Designing an antibody Fv against a DUF1330 domain-containing protein

This site on a DUF1330 domain-containing protein from Myxococcia poses a mixed chemical problem. Its helical and strand surfaces set greasy side chains beside charged ones, so a binder must cover the former without burying the latter unpartnered.

Target sequence: MPTYLSAIITVKNPEKLKEYISQVPATMAPFGATLVFRGKVHTVLNGEEKHHIEAVFSFESAAKIEAWYQSDAYQSLIPVRDEGANMTISILEGF

Starting Fv: VH: EVKLVESGPELKKPGETVKISCKASGFKLTYDKVNWVKQAPGKGLKWMGWILVDLELDTYADDFKGRFAFSLETSASTAYLQINNLKNEDTATYFCARNGALSTYFDYWGQGTTLTVSS VL: DIVMTQAPATLSVTPGDRVSLSCRASQSVSYLLYWYQQKSHESPRLLLKYISELASGIPSRFSGSGSGSDFTLTINSVEPEDVGMYYCQNSKSQPWTFGGGTKLEIK

Backbone model:
Amino acid sequence: MPTYLSAIITVKNPEKLKEYISQVPATMAPFGATLVFRGKVHTVLNGEEKHHIEAVFSFESAAKIEAWYQSDAYQSLIPVRDEGANMTISILEGF
Amino acid sequence: EVKLVESGPELKKPGETVKISCKASGFKLTYDKVNWVKQAPGKGLKWMGWILVDLELDTYADDFKGRFAFSLETSASTAYLQINNLKNEDTATYFCARNGALSTYFDYWGQGTTLTVSS
Amino acid sequence: DIVMTQAPATLSVTPGDRVSLSCRASQSVSYLLYWYQQKSHESPRLLLKYISELASGIPSRFSGSGSGSDFTLTINSVEPEDVGMYYCQNSKSQPWTFGGGTKLEIK
Repeated sequence: MPTYLSAIITVKNPEKLKEYISQVPATMAPFGATLVFRGKVHTVLNGEEKHHIEAVFSFESAAKIEAWYQSDAYQSLIPVRDEGANMTISILEGF
Repeated sequence: EVKLVESGPELKKPGETVKISCKASGFKLTYDKVNWVKQAPGKGLKWMGWILVDLELDTYADDFKGRFAFSLETSASTAYLQINNLKNEDTATYFCARNGALSTYFDYWGQGTTLTVSS
Repeated sequence: DIVMTQAPATLSVTPGDRVSLSCRASQSVSYLLYWYQQKSHESPRLLLKYISELASGIPSRFSGSGSGSDFTLTINSVEPEDVGMYYCQNSKSQPWTFGGGTKLEIK
């Protein structure tokens, strides 16, 4: 069963976020990731909005996600990520 | 058939503006990047930049900052390249090319739009 | 900017020859190296991705090798339809750059 990577994103610096987004795909490709969707929050129906963009990726396993996150290629992007946005990044297991 | 279809050839004079379209046929652009690539007559390929469809973020190679603008008509799965204040050196074939959401290679290319700028 | 240098500029061959085209990057591009073929009056088409992975529909006579900054496209047995320009491209950092190309022609 696929495991998911969830990213909930609040933009801080659009130019830095663009720099990050342009480079992330290359780090994910070796780990077999698939983009499930990415979208902007249109309307909050209930609860407190803290983020503007949500993205979900599918991976073969949680181990693949952990290996990707800890890879030198991805880790090198963390400074520009943190300049560009506040992100909560989670591993989700499907039921 | 899945392809990118560009608008037809353009003949322009210096100082004019041109807008080249690139339409996805047989599929819809969603999370893709649409890239633009210039090929001057008898020359190689030069990457101009891209526009990211879902976030509408764009970036330009340094040589193409200023007179060049990328845009989208998302409902029509169409990307545009606009070139303002045309110069003779803008004479070239312009290709659109897409890379998927998580790829950085160009798997689909438009047929190219030939632009001639002459007095 | 990463400079991609291709050699030779022109390669004249006989059908059936095994040929190799060189692509060198001014700094490591890791595995983010791609090859394209452009026939006369056509748009480029993807040949190889990630150094050595054949794109869909590409004949097995094409292969790729190399690592880091030194790469090779090999055509095992050249066919007349292979005439055209061959470009390498990296996506390690922006601006994404192409090599100057190698022209393959039949004697």

All structures and binding outcomes here are computed, not measured. Binder residues are marked VH or VL and numbered sequentially along each chain; unmarked residues are the target's. Each mutant is made from, and compared with, the best design so far, called the incumbent.

1. VH D54 forms a salt bridge with R38, and VH T59 grazes K18. Does VH D54→E with VH T59→H gain or lose affinity? Prediction: it loses a great deal. No reliable bound pose emerges. The longer acid may misplace the salt bridge, though the histidine could also be responsible.

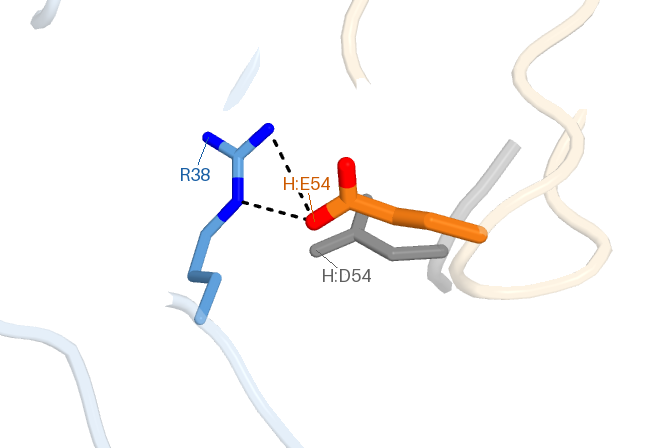
VH D54→E beside target R38, with the old side chain gray, the new one orange and the target blue. Throughout, dashed lines are the polar contacts of just the one model drawn; the text goes by what most predictions agree on, which may be fewer bonds.

2. VL P95 has no steady target contact. Would VL P95→F give a better binder? Prediction: yes, and it becomes the incumbent. The phenylalanine makes no lasting contact either, but neighboring VL Q94 now packs against E19, suggesting an indirect effect through loop shape.

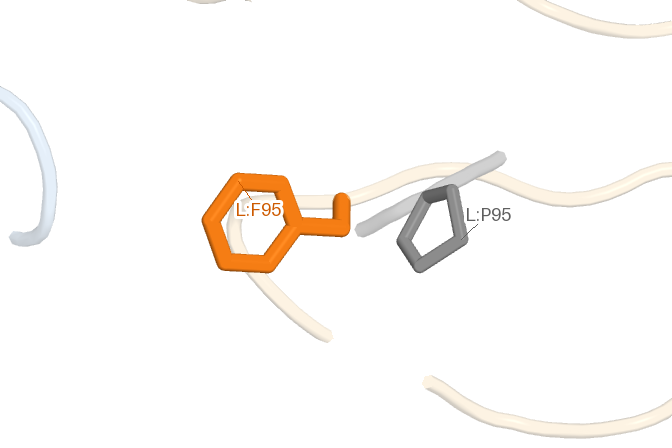
VL P95→F, with no target residue near enough to draw.

3. VH Y31 lies against L35, F37 and R38, and VH W50 against S22. Where does VH Y31→I with VH W50→T rank? Prediction: below the incumbent. Isoleucine only brushes L35 and R38, and threonine has no steady contact. K40 trades packing with VH L55 for a salt bridge with VH E56, which apparently cannot offset the lost aromatic surface.

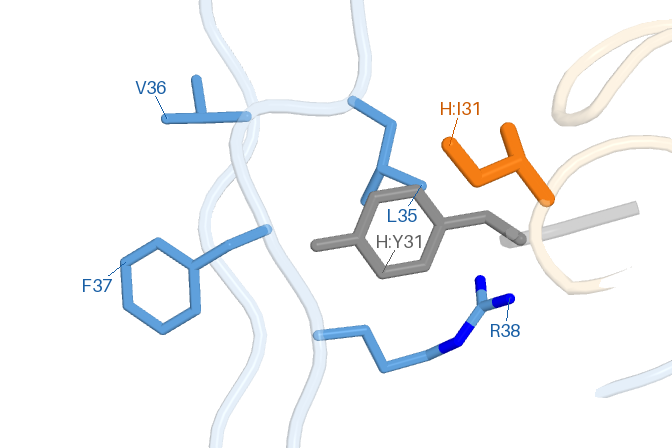
VH Y31→I with target L35, F37 and R38.

4. VH L52 grazes I21 and R38, while VH L57 rests on K18. What happens to binding with VH L52→P and VH L57→S? Prediction: it gets much weaker. The mutant has no dependable pose. Proline may distort CDR-H2, and serine offers little nonpolar surface.

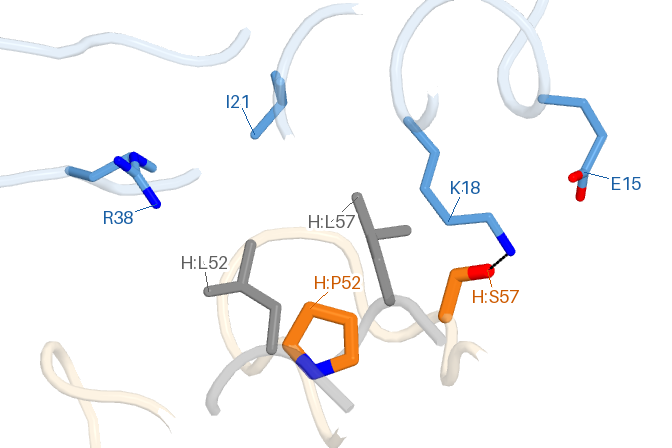
VH L57→S and VH L52→P with target K18, I21 and R38.

5. VH S103 brushes P25, VL V29 has no steady contact, VL L32 packs against A26, and VL Q94 against E19. Does combining VH S103→A, VL V29→I, VL L32→V and VL Q94→P gain or lose affinity? Prediction: it gains, and all four carry forward. Proline meets both E19 and Q23, valine only skims A26, and the others lack steady contacts. The added Q23 packing may help, but no mutation is isolated.

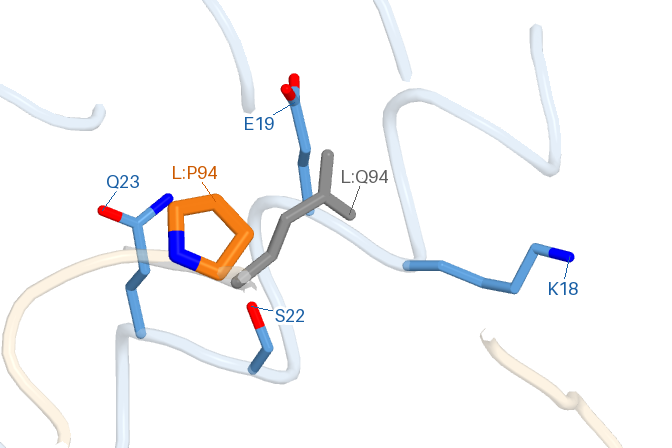
VL Q94→P with target E19, S22 and Q23.

6. VH D54 pairs with R38 and VH D58 with K18; VH L55 contacts R38, K40 and I53; VL P94 meets E19 and Q23. Would VH D54→E, VH L55→E, VH D58→Q and VL P94→L give a better binder? Prediction: no, a far worse one. No convincing complex forms, plausibly because CDR-H2 has its charge pairing and nonpolar packing disturbed together.

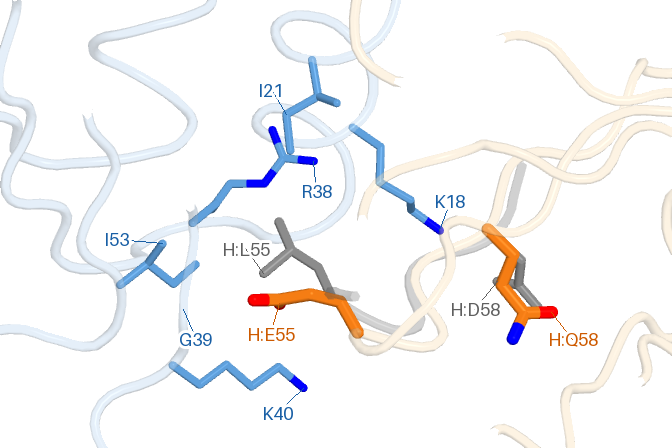
VH L55→E and VH D58→Q, overlaid on the incumbent's pose, with target K18, R38, K40 and I53.

7. VH T104 skims S22, P25 and A26. VL Y31 covers A26 and P30 and hydrogen-bonds to the A26 backbone. How does VH T104→A with VL Y31→F rank? Prediction: below the incumbent. Alanine has no steady contact and phenylalanine keeps only P30, although VH W50 picks up K18. Losing the tyrosine hydroxyl and its hydrogen bond probably contributes.

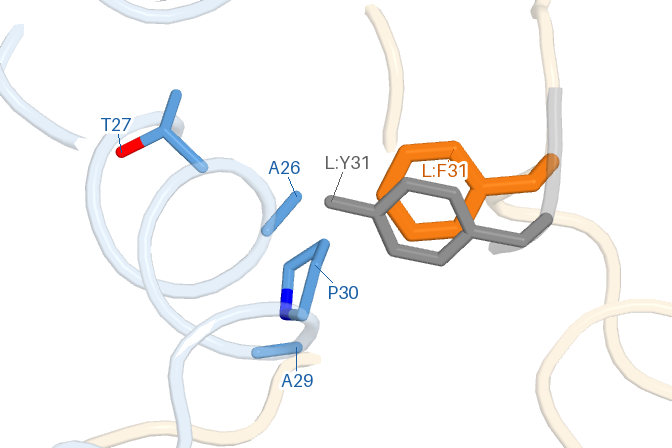
VL Y31→F with target A26, A29 and P30.

8. VH L102 nestles among P25, M28, A33, T34 and F57; VL Y31 holds A26 and P30; VL S93 grazes Q23. What happens to binding with VH L102→V, VL Y31→W and VL S93→R? Prediction: it weakens sharply. Valine retains only F57, tryptophan only P30, and arginine still just grazes Q23. Valine seems too short for the pocket, and the A26 hydrogen bond is also gone.

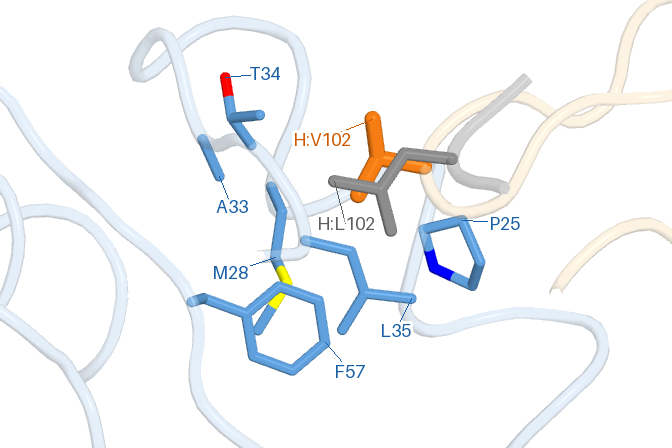
VH L102→V with target P25, M28, A33, T34 and F57.

9. VH L52 brushes I21 and R38, VH D54 pairs with R38, and VH L55 contacts R38, K40 and I53. Do VH L52→Q, VH D54→Y and VH L55→W raise or lower affinity? Prediction: they lower it greatly. The pose becomes uncertain. Removing the acid and adding bulky rings may leave R38 unpaired and crowded.

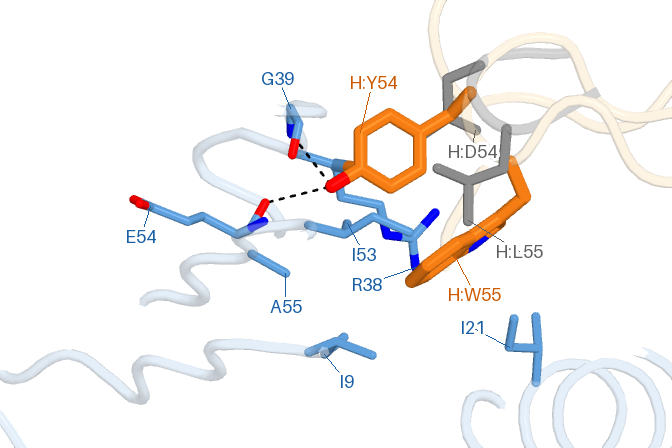
VH L55→W and VH D54→Y with target I21, R38 and I53.

10. VH L102 occupies the pocket by F57, and VL Y31 holds A26 and P30. Would VH L102→N with VL Y31→M give a better binder? Prediction: no, a worse one. Asparagine keeps just P25 and F57, and methionine just P30, while VH T104 gains packing against P25. An amide probably suits this greasy pocket poorly, and methionine cannot replace the hydroxyl.

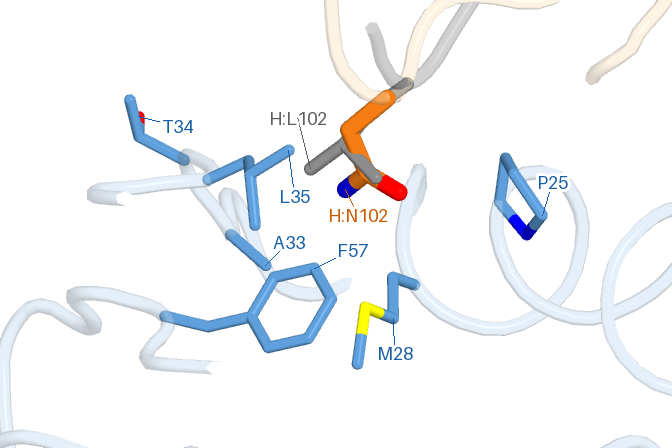
VH L102→N with target P25, M28 and F57.

11. VH L55 contacts R38, K40 and I53. VH L57 packs against K18, which VH D58 holds by a salt bridge and a backbone hydrogen bond. Where does the mutant with VH L55→W, VH L57→D and VH D58→E rank? Prediction: far below the incumbent. Without a trustworthy pose, added bulk, lost nonpolar contact and a displaced acid all remain possible causes.

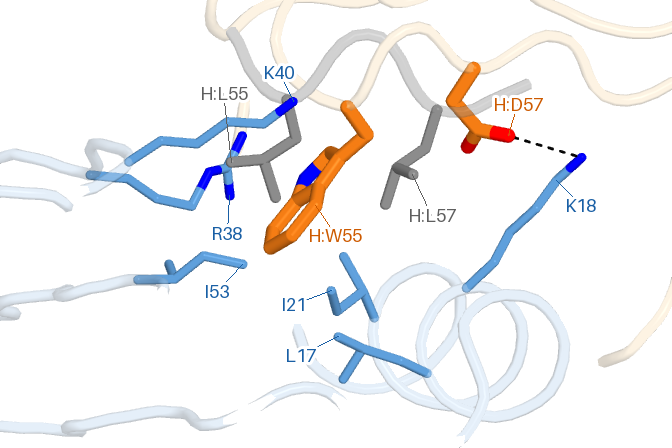
VH L55→W and VH L57→D with target K18, R38, K40 and I53.

12. VH D54 pairs with R38, VH L57 meets K18, VL Y31 holds A26 and P30, and VL P94 touches E19 and Q23. What happens to binding with VH D54→E, VH L57→Y, VL Y31→L and VL P94→R? Prediction: it gets much weaker. Glutamate merely brushes K40 and leucine keeps only P30, while tyrosine reaches K18 and I21 and arginine retains E19 and Q23. VH L55 loses its backbone hydrogen bond to K40, and VH L102 exchanges P25 for L35. The lost polar bonds likely outweigh the new packing.

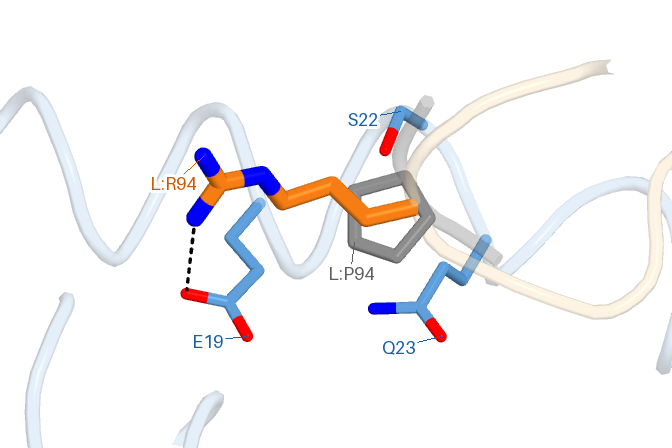
VL P94→R with target E19, S22 and Q23.

13. VH K33 skims I21 and P25, VH A101 rests on L35, and VL P94 meets E19 and Q23. Do VH K33→F, VH A101→P and VL P94→Q raise or lower affinity? Prediction: they raise it, giving a new incumbent. Phenylalanine packs against I21, proline keeps L35, and the restored glutamine keeps E19. VH W50 gains K18 while VH L102 loses P25. A ring may suit this nonpolar patch better than a charge, though the mutations cannot be separated.

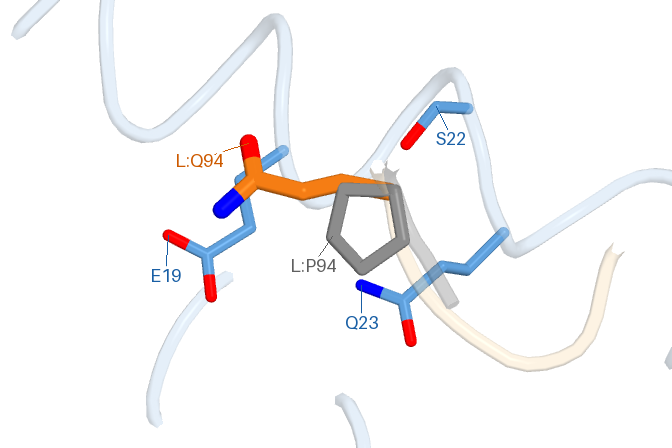
VL P94→Q with target E19, S22 and Q23.

14. VH Y31 covers L35, F37 and R38; VH L52 grazes I21 and R38; VH D58 holds K18; VH L102 contacts A33, T34 and F57. Would VH Y31→S, VH L52→R, VH D58→F and VH L102→A give a better binder? Prediction: no, a far worse one. No pose is credible, perhaps because large packing groups and a salt bridge disappear as positive charge arrives near R38.

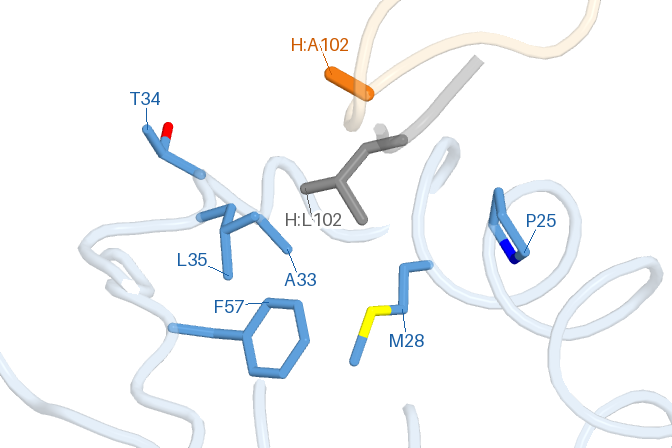
VH L102→A, overlaid on the incumbent's pose, with target A33, T34 and F57.

15. VH L57 packs against K18, and VH N99 has no steady contact. How does VH L57→M with VH N99→S rank? Prediction: above the incumbent, which it replaces. Methionine spans L17, K18 and I21, while serine makes no lasting contact. VH F33 gains P25, and VL W96 hydrogen-bonds to the S22 backbone. Methionine's flexible reach is a plausible reason, but serine may help indirectly.

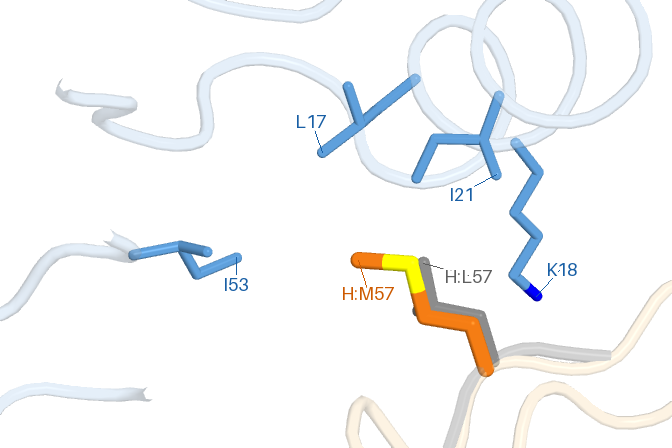
VH L57→M with target L17, K18 and I21.

16. VH L102 contacts A33, T34 and F57; VH A103 brushes P25; VL K92 brushes Q23; VL Q94 rests on E19. What happens to binding with VH L102→Y, VH A103→L, VL K92→S and VL Q94→D? Prediction: it weakens greatly. Tyrosine contacts V24, P25, M28, L35 and F57 and hydrogen-bonds to R38, but leaves A33 and T34. Leucine has no steady contact, serine brushes Q23, and aspartate sits against the like-charged E19. VL V32 gains A26 while VH M57 loses I21. Repulsion and an altered pocket fit may outweigh the added contacts.

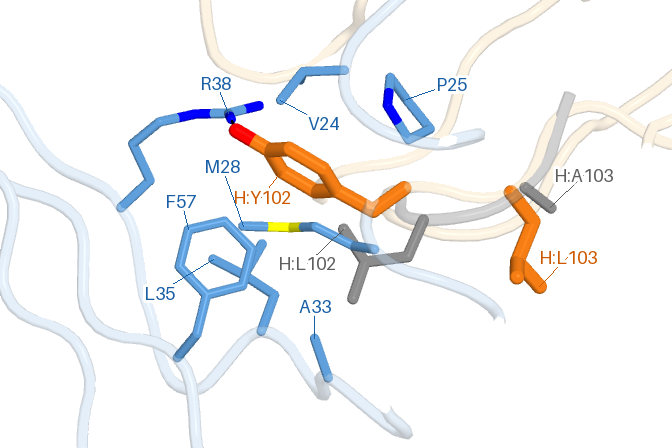
VH L102→Y and VH A103→L with target P25, M28, L35, R38 and F57.

The best design is mutant 15, predicted to bind far better than the start, with a confidently modelled interface. It carries VH K33→F, VH L57→M, VH N99→S, VH A101→P, VH S103→A, VL V29→I, VL L32→V and VL P95→F.

Final Fv: VH: EVKLVESGPELKKPGETVKISCKASGFKLTYDFVNWVKQAPGKGLKWMGWILVDLEMDTYADDFKGRFAFSLETSASTAYLQINNLKNEDTATYFCARSGPLATYFDYWGQGTTLTVSS VL: DIVMTQAPATLSVTPGDRVSLSCRASQSISYVLYWYQQKSHESPRLLLKYISELASGIPSRFSGSGSGSDFTLTINSVEPEDVGMYYCQNSKSQFWTFGGGTKLEIK

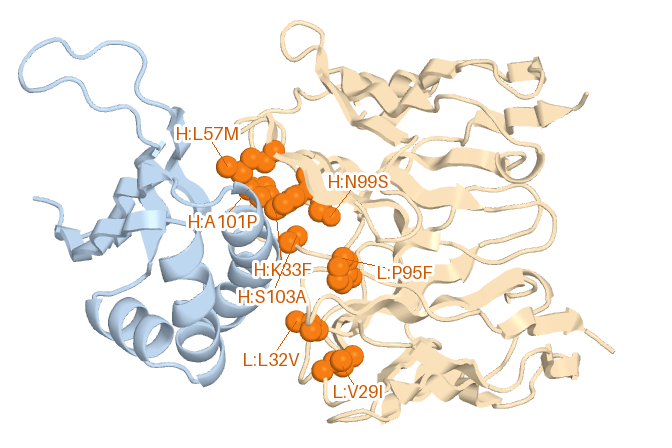
The final complex, with the target pale blue, the binder pale orange and side chains that differ from the start as orange spheres.

The predictions favor nonpolar packing framed by precisely placed polar groups. That means leucine at VH 102 against A33, T34 and F57, aromatic rings at VH 31, VH 33 and VH 50, leucine at VH 55, and methionine at VH 57 beside L17 and I21. Around these, they favor aspartates at VH 54 and VH 58 for R38 and K18, and tyrosine at VL 31 for the A26 backbone. Phenylalanine at VL 95 appears to help indirectly; it is the only mutation tested alone, so the other preferences are inferred from combinations. The predictions argue against smaller, polar or bulkier replacements at VH 102, lengthening or removing those aspartates, tryptophan or glutamate at VH 55, dropping the VL Y31 hydroxyl, and placing an acid at VL 94 next to E19.